A nanobody against an Oceanospirillales recombinase domain-containing protein

Target, the recombinase domain-containing protein (possibly one domain of it): MKSGIKVSIRKKGESSSEISPEMKQRIDEAVHFVHGLRKKGDNVKQMMEKLNEHDHKHPDGNDWTYDSLHDFIAEHHL

Starting nanobody: QVQLVETGGGLVQPGGSLRLSCTASGYPLSSYSMNWVRQAPGKGLEWLSGIFSASGRTYYVDSVKGRFTISRDNAKNTLYLQMNSLQPDDTAVYFCARYDYDLSSGPLFYWGQGTQVTVSS

Numbering runs sequentially along each chain, without an antibody scheme. The structures and binding effects were all computed rather than measured, and may be mistaken.

The site spanned two helical stretches of the target and nearby loops. One stretch offered the acids D67, D71 and E75, followed by H76 and the loop residue H77. The other offered K24, I27, D28 and V31, while loops added the hydrophobic I5, V7 and I19. The nanobody met this surface with its three binding loops, CDR1 to CDR3, and part of its framework. Each round made swaps in the working design, the best binder so far.

Round 1. Y99F+S105R changed CDR3, where Y99 lay against target E75 and H76, hydrogen-bonding to the latter, and S105 grazed target K24. The variant seemed, in prediction, to bind far less strongly than the working design. It had no reliable pose. Phenylalanine lacks tyrosine's hydroxyl, so a lost hydrogen bond may have contributed.

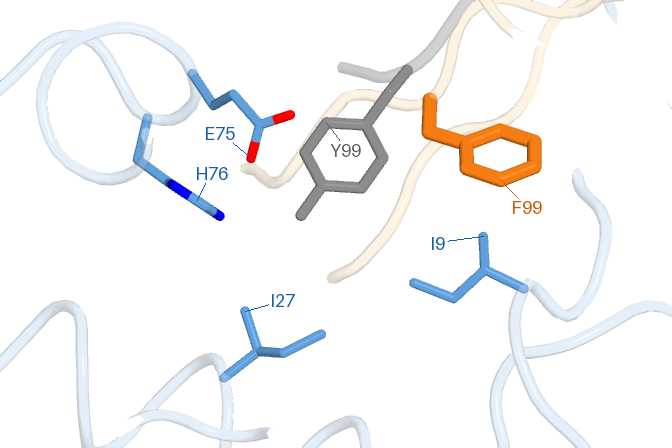
Y99F overlaid on the earlier pose, with the old side chain gray, the new one orange, and target I27, E75 and H76 blue. Dashes in these pictures mark polar contacts in a single prediction; the description keeps to bonds found in a majority of the models.

Round 2. R57S+P107V replaced CDR2's R57, which touched target D67 and salt-bridged D71, and CDR3's P107, nestled against target I19, K24 and I27. Prediction placed the pair far below the working design. Its contacts were uncertain, but serine cannot form a salt bridge, and losing proline may have loosened the loop.

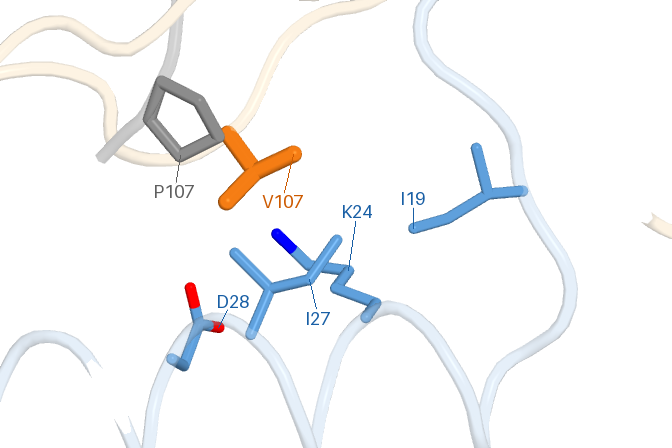
P107V beside target I19, K24, I27 and D28.

Round 3. F52R+P107M altered the same proline and CDR2's F52, which rested on target D71 and E75. Relative to the working design, predicted affinity was sharply lowered. No dependable pose emerged. Arginine might seem suited to two acids, but the flat ring may have fitted them better.

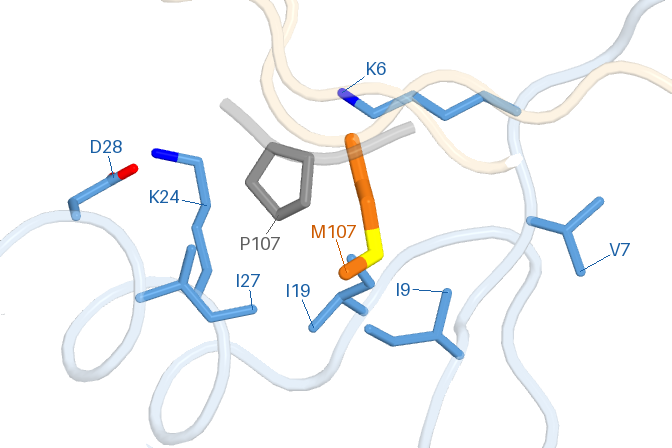
P107M on the earlier pose, near target I19, K24 and I27.

Round 4. Y32I+S55R changed CDR1's Y32, which leaned on target H77, and CDR2's S55, which hydrogen-bonded to target D71 through backbone and side chain. Introduced together, they were a large setback for predicted binding. The placement was unresolved. Losing the ring against the histidine was one possible cause, though neither swap was tested alone.

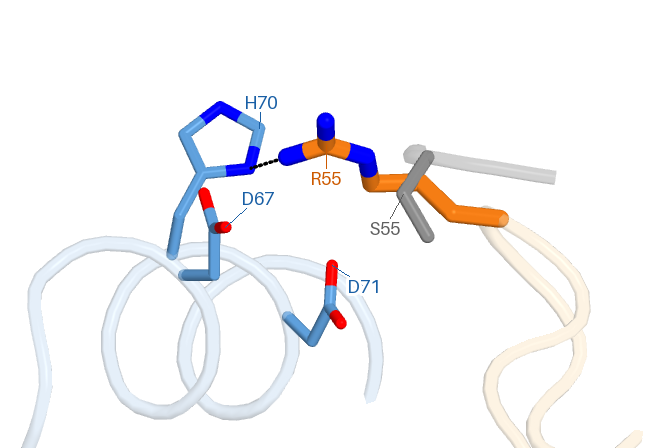
S55R beside target D67, H70 and D71.

Round 5. R57Y+G106K replaced the arginine paired with target D71 and a CDR3 glycine that brushed target D28. Versus the working design, the variant was predicted to bind far worse. Its contacts could not be trusted, but tyrosine offers no positive charge, and replacing glycine can strain a turn.

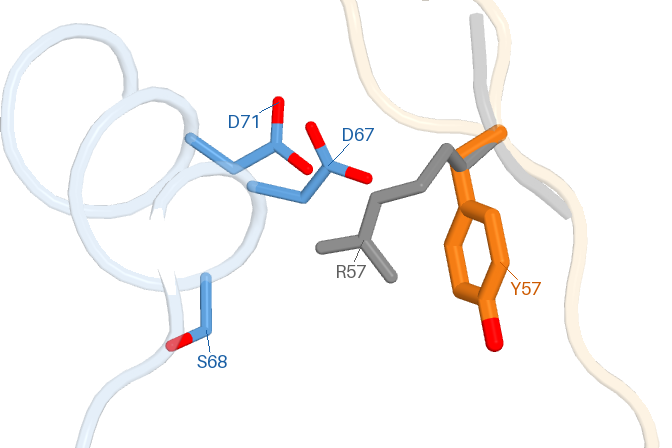
R57Y on the earlier pose, near target D67, S68 and D71.

Round 6. Y32L+R57D exchanged the ring on target H77 and the arginine on target D71. These swaps strongly disfavored modelled binding. No clear pose was found. Aspartate would bring negative charge toward target D67 and D71, making repulsion plausible.

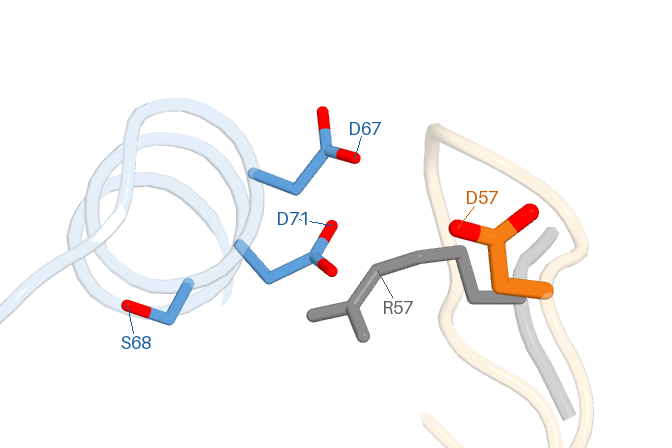
R57D on the earlier pose, near target D67, S68 and D71.

Round 7. S55Y+F109L changed the serine bonded to target D71 and CDR3's F109, which lay on target V7. In the model, the variant appeared to bind less strongly than the working design, though the drop was milder than before. Its pose was uncertain. Leucine may have preserved only part of the ring's hydrophobic contact.

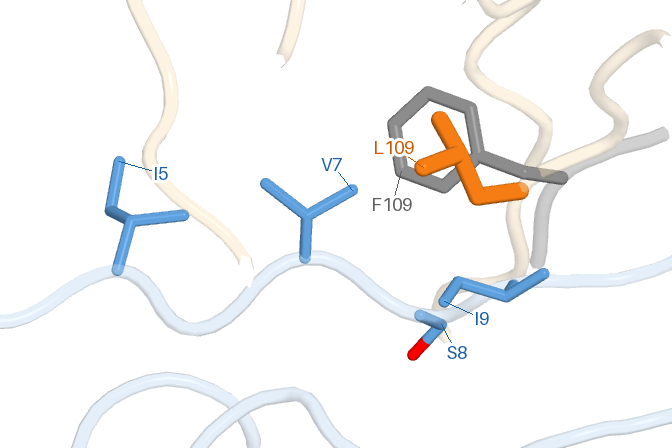
F109L beside target I5, V7 and I9.

Round 8. P107L+F109W enlarged the CDR3 residues touching target I19, K24 and I27, and target V7, respectively. The calculation placed the pair far below the working design. It yielded no convincing pose. Both replacements were hydrophobic, suggesting that shape or loop geometry mattered too.

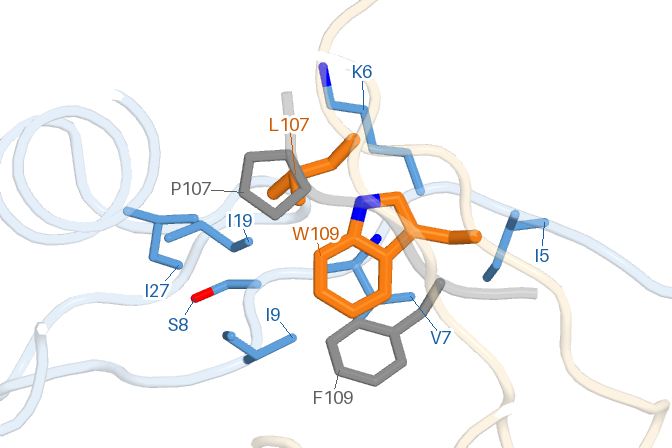
P107L+F109W on the earlier pose, near target V7, I9, I19 and I27.

Round 9. S53A+Y59D, made on the still unchanged starting design, altered CDR2, where S53 grazed target A74 and Y59 had no lasting contact. Predicted affinity was raised, and this became the working design. A53 made no steady contact, while D59 touched target S3 and hydrogen-bonded to the backbone of target G4. The pose shifted, and framework W111 traded target I5 for K11. The new hold near the target's N-terminus may have helped, although the swaps were not separated.

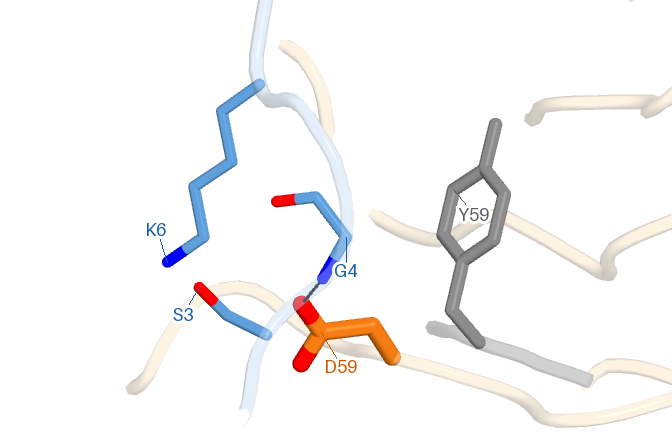
Y59D beside target S3, G4 and K6.

Round 10. R57G+Y99R replaced the salt-bridge partner of target D71 and the tyrosine on target E75 and H76. In this binder, the pair was a major setback for computed binding. No pose was well supported. A new arginine elsewhere apparently could not make up for the two original side chains.

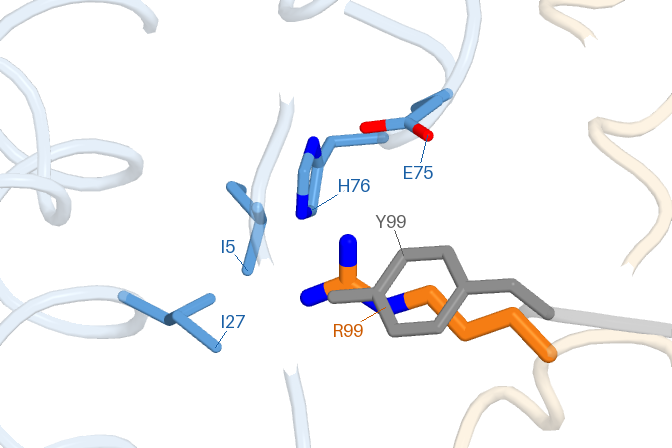
Y99R on the earlier pose, near target I27, E75 and H76.

Round 11. A54G+Y99Q changed that tyrosine and CDR2's A54, which skimmed target H70, D71 and A74. Against the working design, the variant was expected to bind much worse. Its contacts remained unknown. Glutamine can hydrogen-bond but lacks a broad ring, and glycine may have made CDR2 floppier.

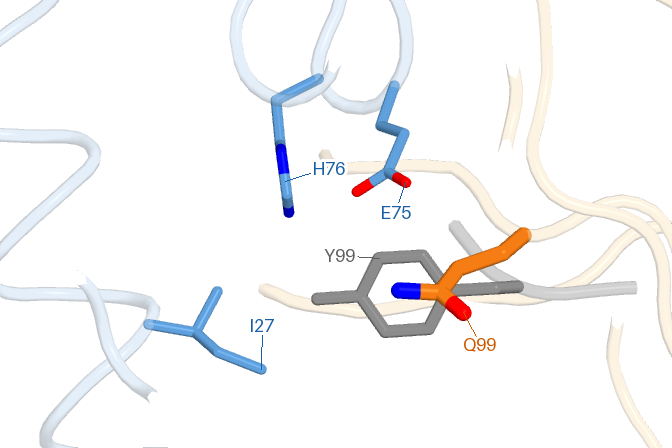
Y99Q beside target I27, E75 and H76.

Round 12. F52N+F109T exchanged two rings, one on target D71 and E75, the other by now against target V7, I9 and I19. The pair heavily disfavored predicted binding. No credible placement emerged, but small polar side chains would probably cover both surfaces poorly.

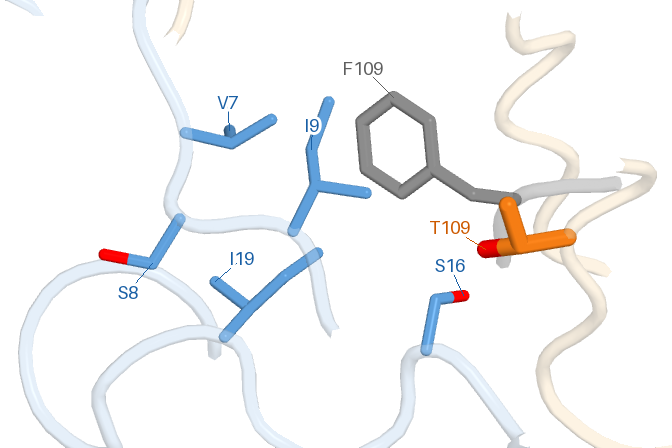
F109T on the earlier pose, near target V7, I9 and I19.

Round 13. F52Y+Y99K altered the two rings that shared target E75, the second also bonded to target H76. The modelled variant seemed to bind far more weakly than the working design. Its pose was unreliable. Every variant lacking Y99 had fared badly, which pointed to the lysine without clearing the added hydroxyl at binder position 52.

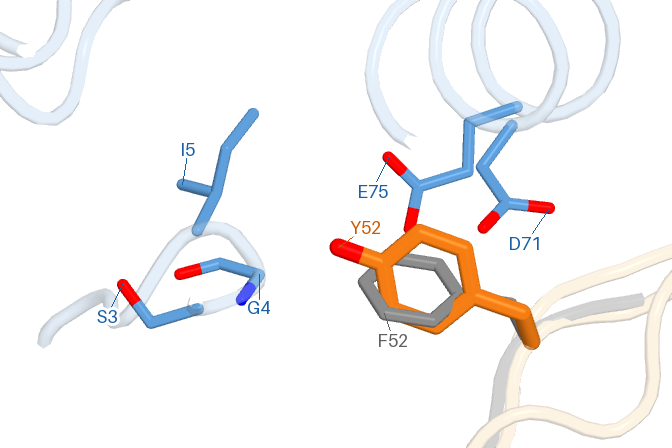
F52Y on the earlier pose, near target I5, D71 and E75.

Round 14. R57S+Y101N replaced the arginine on target D71 and CDR3's Y101, which contacted target I27, D28, V31 and H76 and hydrogen-bonded to D28. Prediction put the pair far beneath the working design. New contacts could not be assigned. Asparagine was probably too short to span both helical stretches, and serine again offered no charge.

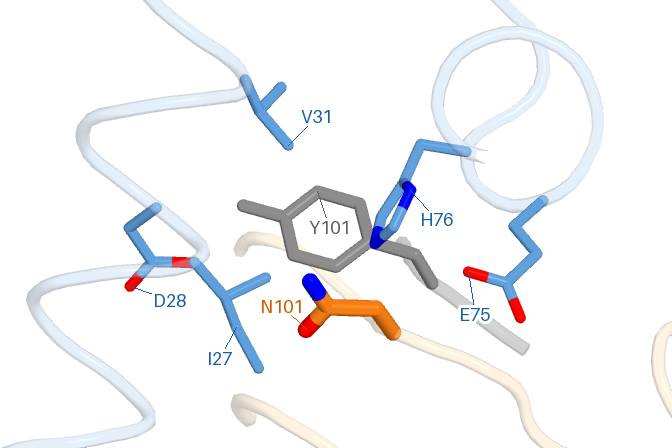
Y101N on the earlier pose, near target I27, D28, V31 and H76.

Round 15. S31T+L108K changed CDR1's S31, which had no stable contact, and CDR3's L108, which brushed target S16. Relative to the working design, computed affinity rose, and both swaps were kept. T31 still had no steady partner, and K108 only grazed target S17 and I19. These contacts did not explain the gain.

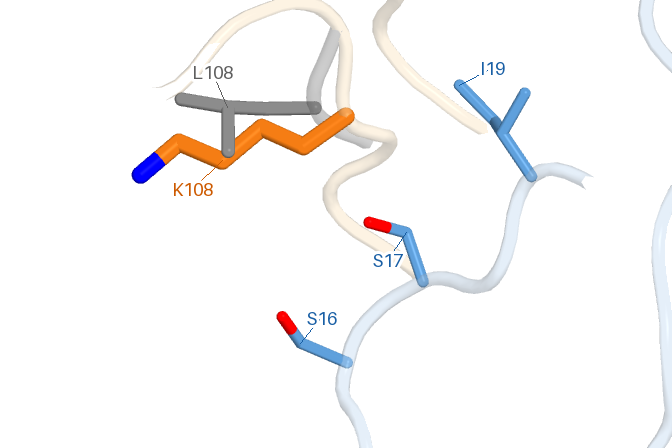
L108K beside target S16, S17 and I19.

Round 16. D59Y+K108I replaced the aspartate, now touching target K2 and hydrogen-bonded to its backbone, and the lysine near target S17 and I19. Together they were a large setback for predicted binding. Neither new residue held a contact, the pose moved, and binder Y99 lost a contact with target I5. Losing the backbone bond, or exposing more hydrophobic surface to water, may have been costly.

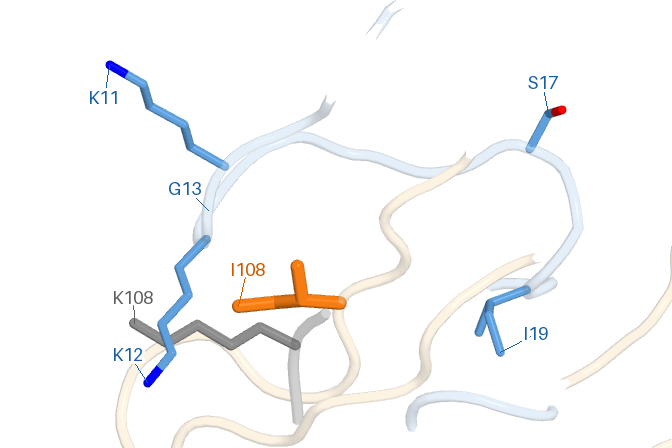
K108I beside target K12, S17 and I19.

Round 17. S55R+D59R changed the serine bonded to target D71 and the aspartate bonded to the backbone of target K2. Versus the working design, the variant was predicted to bind better, and it was carried forward. R55 formed salt bridges with target D67 and D71, hydrogen-bonded to the D67 backbone, and lay against D67 and H70. R59 merely brushed target M1. As the pose shifted, the backbone of binder T31 bonded to target H77, and binder A53 settled on target A74 and E75. Binder L45 and W111 left target I9, and binder Y99 left target I5. Charge pairing by R55 was a likely contributor. The same swap had lost in round 4, perhaps because of Y32I or the different background.

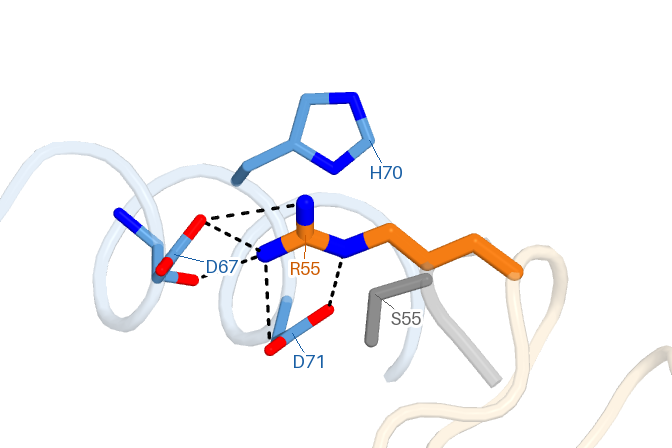
S55R beside target D67, H70 and D71.

Round 18. Y99I+Y110F replaced two CDR3 tyrosines, the first on target E75 and H76, the second on target S15. The swaps strongly disfavored computed binding. They left no trustworthy pose. Isoleucine supplies neither ring nor hydroxyl, again suggesting that target H76 was best served by tyrosine.

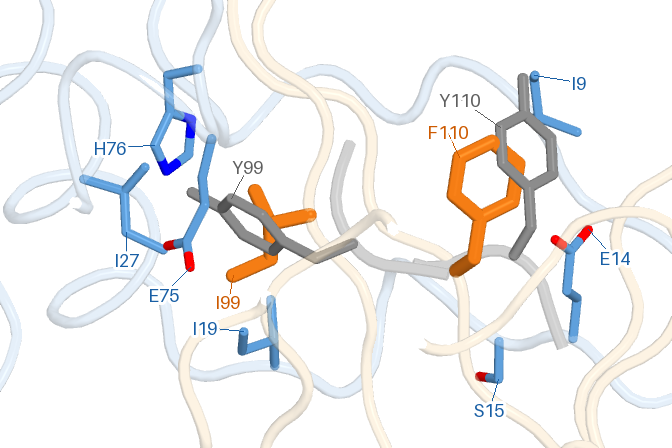
Y99I+Y110F beside target S15, E75 and H76.

Round 19. R55S+R57K changed both arginines salt-bridged to target D71, the first also paired with target D67. The variant appeared, in prediction, to bind far less strongly than the working design, which was retained. S55 regained its hydrogen bonds to target D71, while K57 touched and salt-bridged target D67. The pose shifted, and binder T31 and A53 lost their recent contacts. A lone lysine probably could not serve both acids as the arginines had.

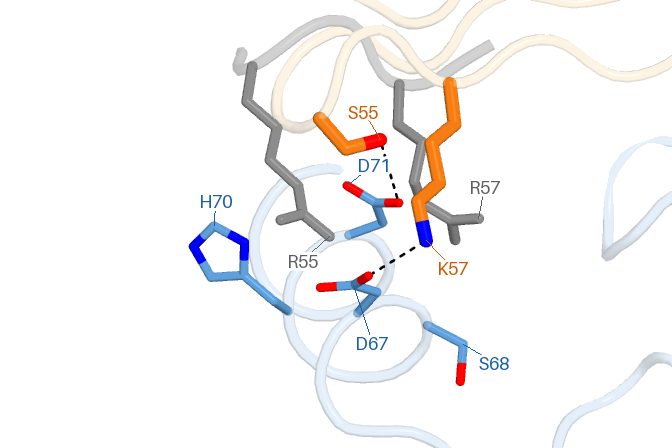
R55S+R57K beside target D67, H70 and D71.

The best design came from round 17 and differed from the start by S31T+S53A+S55R+Y59R+L108K. It was predicted to bind far better than the start, with moderate confidence in its modelled interface.

Final nanobody: QVQLVETGGGLVQPGGSLRLSCTASGYPLSTYSMNWVRQAPGKGLEWLSGIFAARGRTRYVDSVKGRFTISRDNAKNTLYLQMNSLQPDDTAVYFCARYDYDLSSGPKFYWGQGTQVTVSS

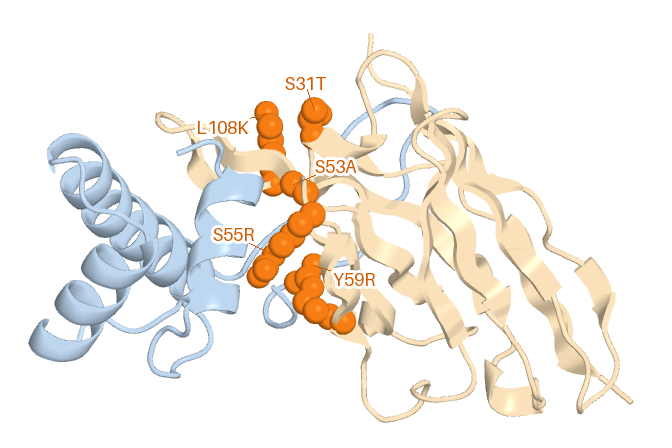
The whole final complex, with the target pale blue, the binder pale orange and side chains that differ from the start as orange spheres.

The predictions favored positive charge facing target D67 and D71, supplied by binder R55 and R57. Further along that helix, they favored a binder with F52 against target D71 and E75, a small A53 against A74, S33 hydrogen-bonded to E75, and Y99 offering both ring and hydroxyl to H76. Binder Y32 and the T31 backbone held target H77. In CDR3, the favored design used Y101 to link the two helical stretches, a compact P107 against target I19, K24 and I27, and an aromatic F109 against target I5 and I19. Binder F109, Y110 and W111 also lined the target loop from S15 to S17, while framework L45 and F95 covered target V7 and I9.

The predictions disfavored every variant that replaced binder Y32, F52, R57, Y99, Y101, P107 or F109, even with a similar side chain. Because swaps always came in pairs, the case was strongest for the repeatedly tested R57 and Y99. The favored course was to leave that core intact, keep charged side chains at the lightly engaged binder positions 59 and 108, and meet the target's acidic patch with arginine.